# Interface substitutions in a minibinder against a DUF1127 protein

The starting design is a 94-residue minibinder that rests its third and fourth helices against a mostly helical surface of its target, a DUF1127 domain-containing protein from Rhodobacterales. All structures and outcomes described here are computed, not measured, and real binding may differ.

Target sequence: MSDETPTGTTHVTVQDIRAARYCLPGVRPWFRRHGLDWQAFLDHGLPAETLRATGDALVEPVIAKAEERAQADRETEALHERR

Starting design: MLRAYRRGIRVARRSPSRRLRRIADRMERVLRAGDASDEELMNVVADALAAVKQLLRAGRRAGSPSAEDYDRIYRQLIRIFDQMSSDFERRHAA

Here is the predicted structure of the unmutated complex.
Amino acid sequence: MSDETPTGTTHVTVQDIRAARYCLPGVRPWFRRHGLDWQAFLDHGLPAETLRATGDALVEPVIAKAEERAQADRETEALHERR
Amino acid sequence: MLRAYRRGIRVARRSPSRRLRRIADRMERVLRAGDASDEELMNVVADALAAVKQLLRAGRRAGSPSAEDYDRIYRQLIRIFDQMSSDFERRHAA
Repeated sequence: MSDETPTGTTHVTVQDIRAARYCLPGVRPWFRRHGLDWQAFLDHGLPAETLRATGDALVEPVIAKAEERAQADRETEALHERR
Repeated sequence: MLRAYRRGIRVARRSPSRRLRRIADRMERVLRAGDASDEELMNVVADALAAVKQLLRAGRRAGSPSAEDYDRIYRQLIRIFDQMSSDFERRHAA
């Protein structure tokens, strides 16, 4: 049961943008237009909620990739616990 | 753009990781072809970023001293990627 706020802290990174097959050169000016912290994004990513707050539907495929990656990480960790 | 990209080749080539050194070889081939778009150049640097991030995570999980090397390399590549992004933005500003 993970409906609490902490479960919504999946971080989106540059790799998720690539996985969604978006154009990387346009990302920095897009961040500037929406007031998003580009350096924080490069350093450790941004919460998916932060990207959704822009209201731009283009974030959804990127967030989907980030959540897909987080799901895979949880499954890998569960396998390690079975040892 | 190309100045930062060449720095990226050097950073990746000096890495202790064979995976990153192979990416450096690819970066060099892309440069020598002479017709790569800004997107292609940034994508190859992003490949290097992904590789070193995975190496850093693995090193931290294992408690390996190599994690410090990969952290330094990651920060170098981040600065390079940021510079390439800035160069692109500047080129397309009025």

On binder helix 3, Glu39 and Met42 lie against target Pro25, Asp47 forms a salt bridge with target Arg18, and Ala50 meets target Gln15. On helix 4, Phe81 sits among the target's hydrophobic Val14, Leu24, Trp38 and Leu42, while binder Asp82 and Glu89 both pair with target Arg28. Each mutant alters the binder and is compared with the baseline, the best design up to that point.

## 1. Tryptophan in place of Phe88

For tryptophan in place of Phe88, the model expects binding to hold. The original ring on helix 4 rests against target Pro25, and the larger indole also reaches Gly26. The added surface brings no evident advantage, so Phe88 stays.

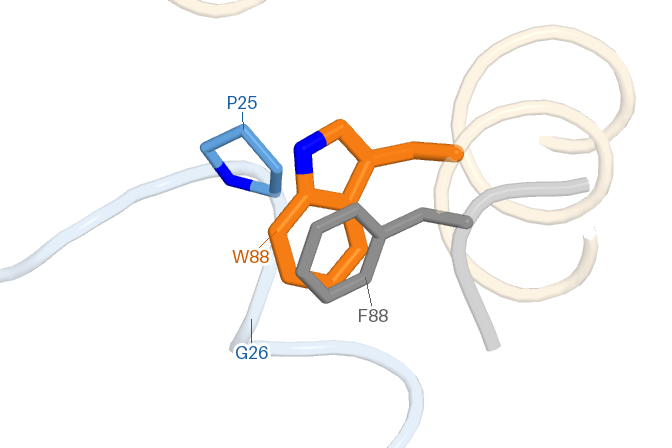
Tryptophan (orange) in place of Phe88 (gray), with target Pro25 and Gly26 (blue). These views use one predicted model apiece and draw its polar contacts as dashes; the text follows the consensus of the predictions, so the two can differ.

## 2. Isoleucine in place of Ala50

With isoleucine in place of Ala50, the design is predicted to bind better. Alanine touches only target Gln15, whereas isoleucine also reaches Arg18, as binder Asn43 now does. The branched side chain plausibly covers the aliphatic stems of these polar target residues, outweighing a lost hydrogen bond between the binder's Ala46 backbone and target Gln15. This mutant becomes the baseline.

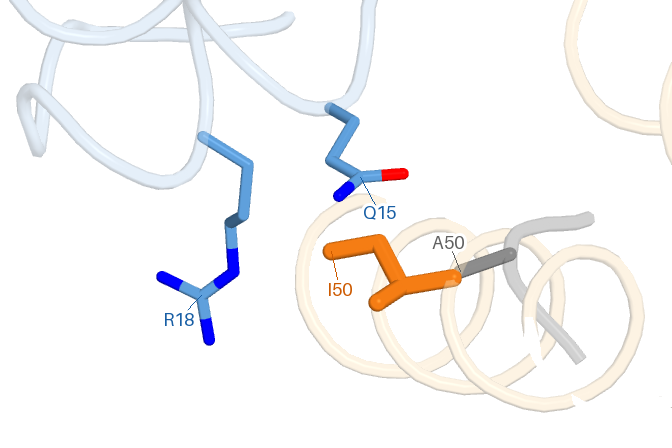
Isoleucine in place of Ala50, with target Gln15 and Arg18.

## 3. Tyrosine in place of Glu39

Introduced into this binder, tyrosine in place of Glu39 is a large predicted setback for binding. Glutamate lies against target Pro25, but the mutant cannot be placed reliably, so its contacts offer no explanation. Added bulk and lost charge are both possible causes. Glu39 is retained.

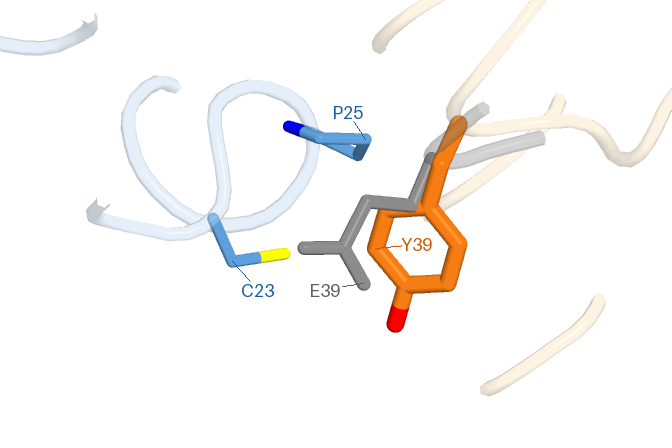
Tyrosine in place of Glu39, with target Cys23 and Pro25.

## 4. Serine in place of Asp47

For serine in place of Asp47, the model expects binding to fall. The salt bridge to target Arg18 becomes a hydrogen bond, and binder Asp82 loses its bond to target Gln39. A neutral hydroxyl is probably a poorer partner for arginine than a carboxylate, and the baseline keeps Asp47.

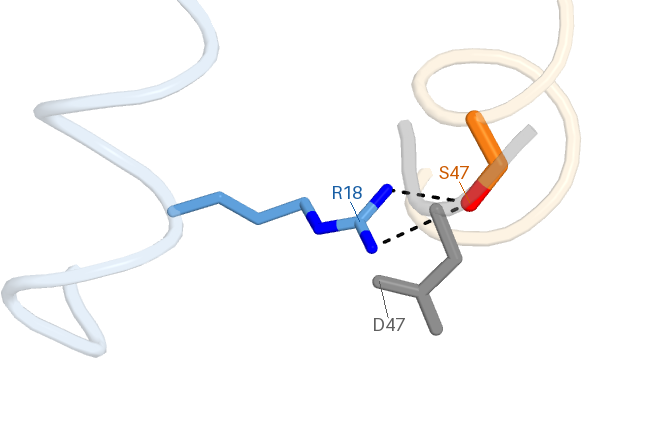
Serine in place of Asp47, with target Arg18.

## 5. Asparagine in place of Asp82

With asparagine in place of Asp82, predicted binding is about the same. In this baseline, aspartate hydrogen-bonds to target Trp38 and Gln39 and touches Leu42. Asparagine keeps only the Trp38 bond and adds a backbone hydrogen bond to target Arg28. New hydrogen bonds elsewhere may compensate, joining binder Lys53 and Tyr74 to target Asp43, and binder Gln54 to target Gln15. The substitution is not carried forward.

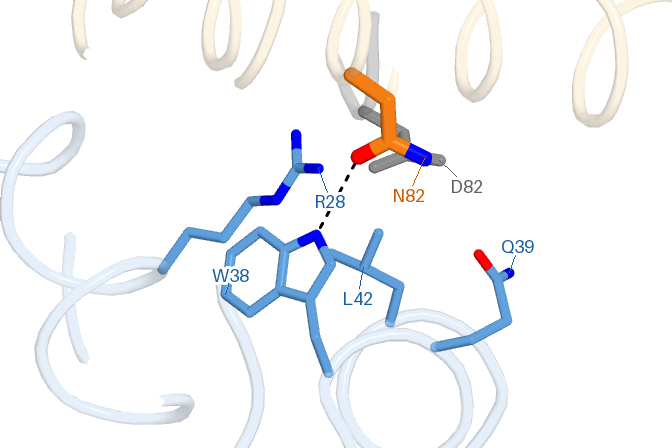
Asparagine in place of Asp82, with target Arg28, Trp38, Gln39 and Leu42.

## 6. Tyrosine in place of Phe81

Tyrosine in place of Phe81 is a severe setback for modelled binding. Phenylalanine nestles against target Val14, Leu24 and Trp38, while the mutant yields no trustworthy arrangement to inspect. A likely reason is that this nonpolar patch accommodates a hydroxyl poorly, since burying one costs both space and hydration. Phe81 remains.

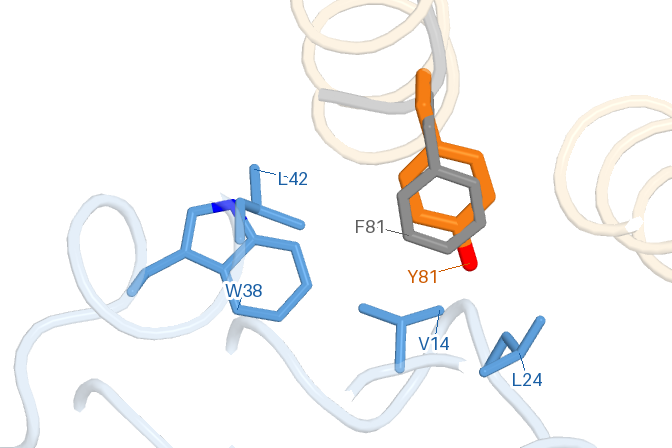
Tyrosine in place of Phe81, with target Val14, Leu24, Trp38 and Leu42.

## 7. Lysine in place of Arg57

For lysine in place of Arg57, the model expects binding to rise. Both side chains form a salt bridge from helix 3 to target Asp73, and lysine also approaches the positive target Arg69, which would ordinarily be unfavorable. The contacts therefore do not explain the gain. Lys57 joins Ile50 in the baseline.

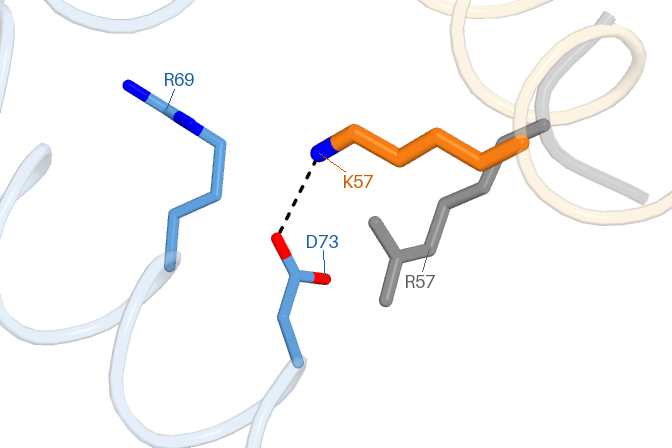
Lysine in place of Arg57, with target Arg69 and Asp73.

## 8. Tyrosine in place of Asp47

With tyrosine in place of Asp47, the design is predicted to bind far worse. The ring leans against target Arg18 but cannot form the salt bridge, and binder Asn43 and Ala46 lose contact with that arginine. Tyrosine appears to add crowding to the loss of charge already seen with serine. Asp47 is kept.

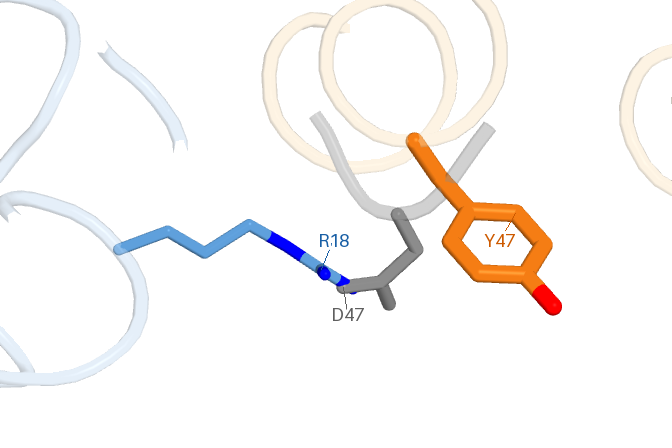
Tyrosine in place of Asp47, with target Arg18.

## 9. Serine in place of Lys57

Introduced into the baseline, serine in place of Lys57 is a major predicted setback. Short and uncharged, serine gives up the salt bridge to target Asp73 and finds no lasting partner, while binder Arg61 parts from target His80. Removing the charge near target Arg69 does not seem to repay these losses, and Lys57 stays.

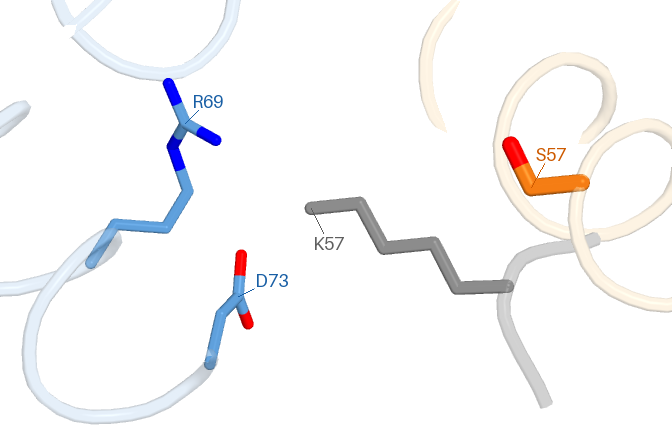
Serine in place of Lys57, with target Arg69 and Asp73.

## 10. Serine in place of Asp82

For serine in place of Asp82, the model expects binding to fall sharply. The hydrogen bonds to target Trp38 and Gln39 disappear, and serine only grazes Arg28, Trp38 and Leu42. It is probably too short to take over the role of aspartate, which is retained.

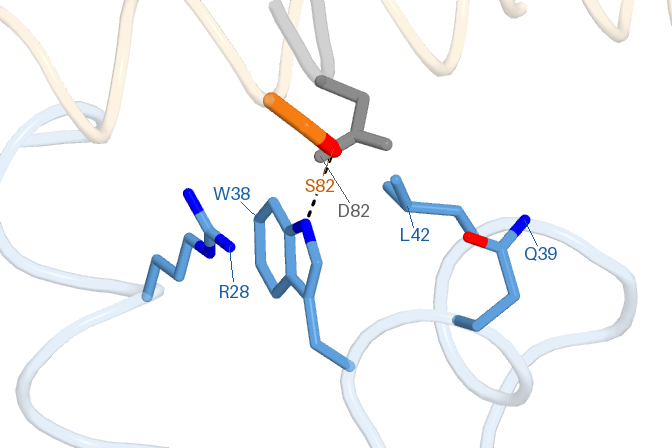
Serine in place of Asp82, with target Arg28, Trp38, Gln39 and Leu42.

## 11. Asparagine in place of Asp82, alongside Lys57

With asparagine in place of Asp82, the design now carrying Lys57 is predicted to bind worse. The amide preserves the hydrogen bonds to target Trp38 and Gln39 but loses the Leu42 contact, and binder Lys57 no longer pairs with target Asp73. Since this substitution is neutral alongside Arg57, its cost may depend on the rest of the interface. The baseline is unchanged.

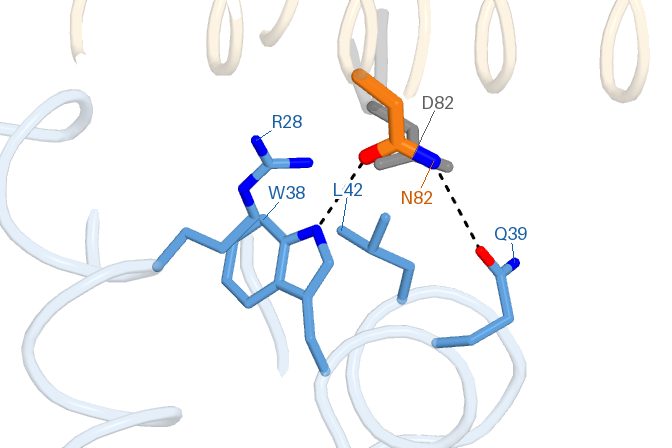
Asparagine in place of Asp82, with target Arg28, Trp38, Gln39 and Leu42.

## 12. Asparagine in place of Ser85

Introduced into helix 4, asparagine in place of Ser85 is a setback for computed binding. Both residues lie against target Arg28, so the local contact gives no clear cause. Distant changes, including binder Arg61 leaving target His80, suggest that the larger side chain shifts how the binder sits. Ser85 remains.

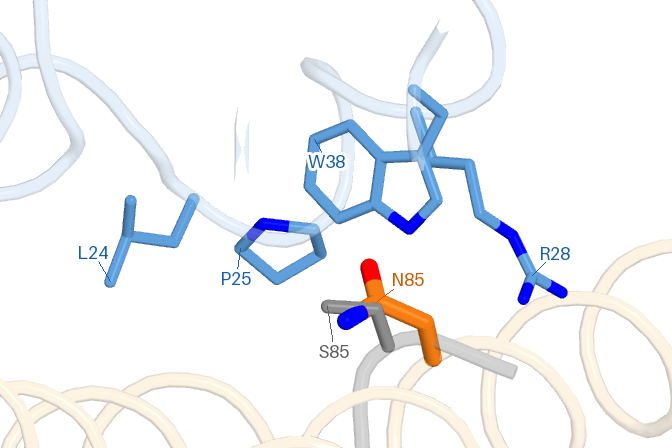
Asparagine in place of Ser85, with target Leu24, Pro25, Arg28 and Trp38.

## 13. Histidine in place of Leu49

For histidine in place of Leu49, the model expects binding to drop steeply. Histidine makes fuller contact with target Val14, which leucine only brushes, but binder Ala46 separates from target Arg18. A polar ring may suit this hydrophobic neighbor poorly, or may disturb the packing of helix 3 within the binder. Leu49 is kept.

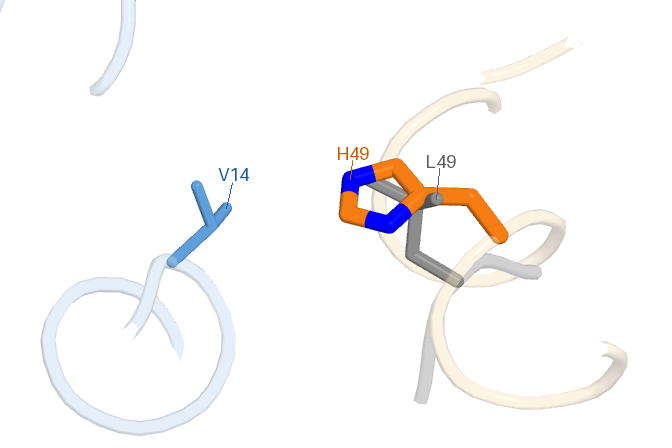
Histidine in place of Leu49, with target Val14.

## 14. Alanine in place of Asn43

With alanine in place of Asn43, the design is predicted to bind much as before. Asparagine on helix 3 rests against target Arg18, whereas alanine scarcely reaches Arg18 or Leu24. Other contacts hold, suggesting that the amide contributes little. The baseline keeps Asn43.

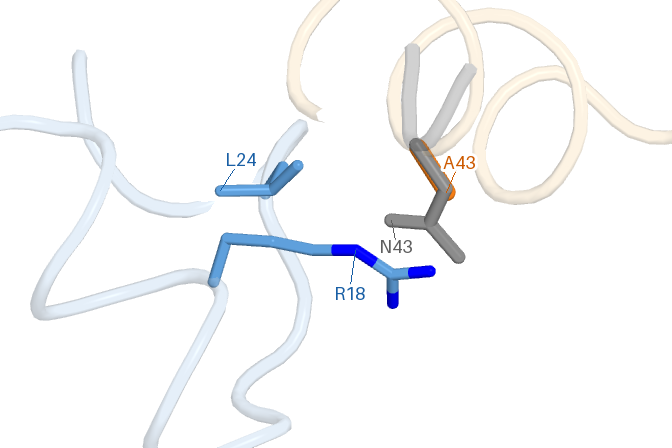
Alanine in place of Asn43, with target Arg18 and Leu24.

## 15. Arginine in place of Tyr74

Introduced into helix 4, arginine in place of Tyr74 is a predicted improvement for binding. A marginal contact with target Leu42 gives way to a salt bridge with target Asp43, the likeliest source of the gain. Elsewhere, binder Lys53 hydrogen-bonds to the backbone of target Leu42, binder Phe81 exchanges target Val14 for Leu42, and binder Asp82 pairs with target Arg28. Arg74 enters the baseline.

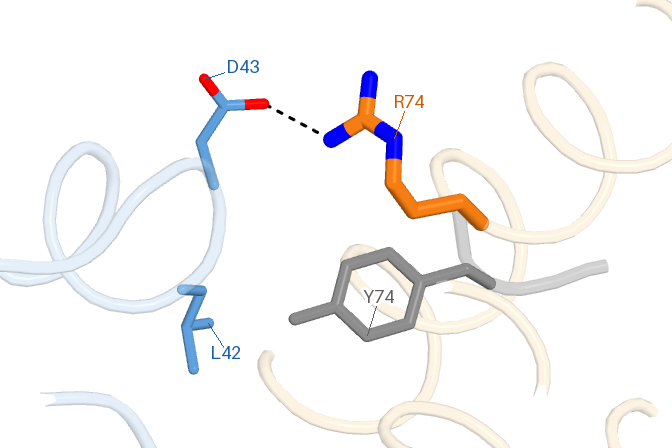
Arginine in place of Tyr74, with target Leu42 and Asp43.

## 16. Tyrosine in place of Asn43

For tyrosine in place of Asn43, the model expects binding to fall substantially. Tyrosine keeps the contact with target Arg18, reaches Leu24 and hydrogen-bonds to the backbone of Tyr22, while binder Ala46 loses touch with target Arg18. Given that alanine is tolerated, the ring may wedge helix 3 out of position despite its added contacts. Asn43 stays.

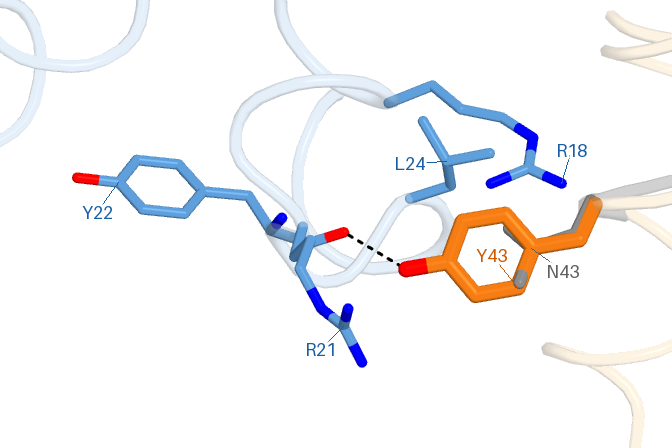
Tyrosine in place of Asn43, with target Arg18, Arg21, Tyr22 and Leu24.

## The resulting design and the target's preferences

The best design is mutant 15, which combines Ile50, Lys57 and Arg74. Its interface is modelled with confidence, and it is predicted to bind far better than the starting design.

Final sequence: MLRAYRRGIRVARRSPSRRLRRIADRMERVLRAGDASDEELMNVVADALIAVKQLLKAGRRAGSPSAEDYDRIRRQLIRIFDQMSSDFERRHAA

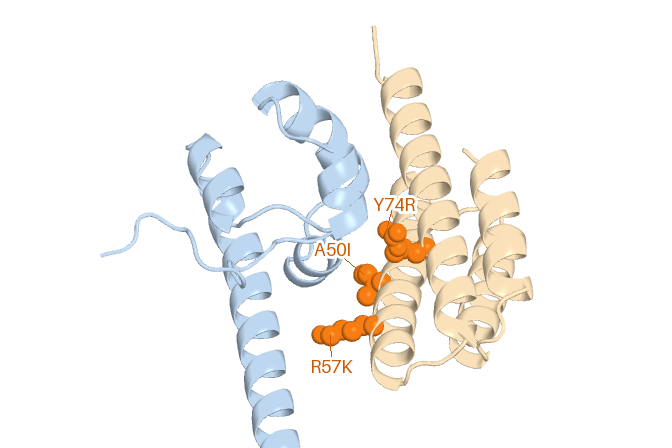
The final complex, with the target in pale blue, the binder in pale orange and the side chains that differ from the start as orange spheres.

The predictions favor a hydrophobic center flanked by complementary charges. Binder position 81 is best served by phenylalanine against target Leu24, Trp38 and Leu42, and position 50 by isoleucine against target Gln15. Around these, the model prefers aspartate at 47 for target Arg18, aspartate at 82 for target Arg28, Trp38 and Gln39, and arginine at 74 for target Asp43. Lysine is favored at 57, although its earlier salt bridge to target Asp73 is not among the final contacts. Binder Glu89 pairs with target Arg28 and Arg32, but no substitution tests its importance.

The predictions argue against tyrosine at binder positions 39, 43, 47 and 81, histidine at 49, and asparagine at 85 or, alongside Lys57, at 82. They also disfavor trimming the charged residues at 47, 57 and 82 to serine. On this target, extra contact alone is a poor guide to predicted binding, which appears to depend more on matching each side chain's size and charge to the surface it faces.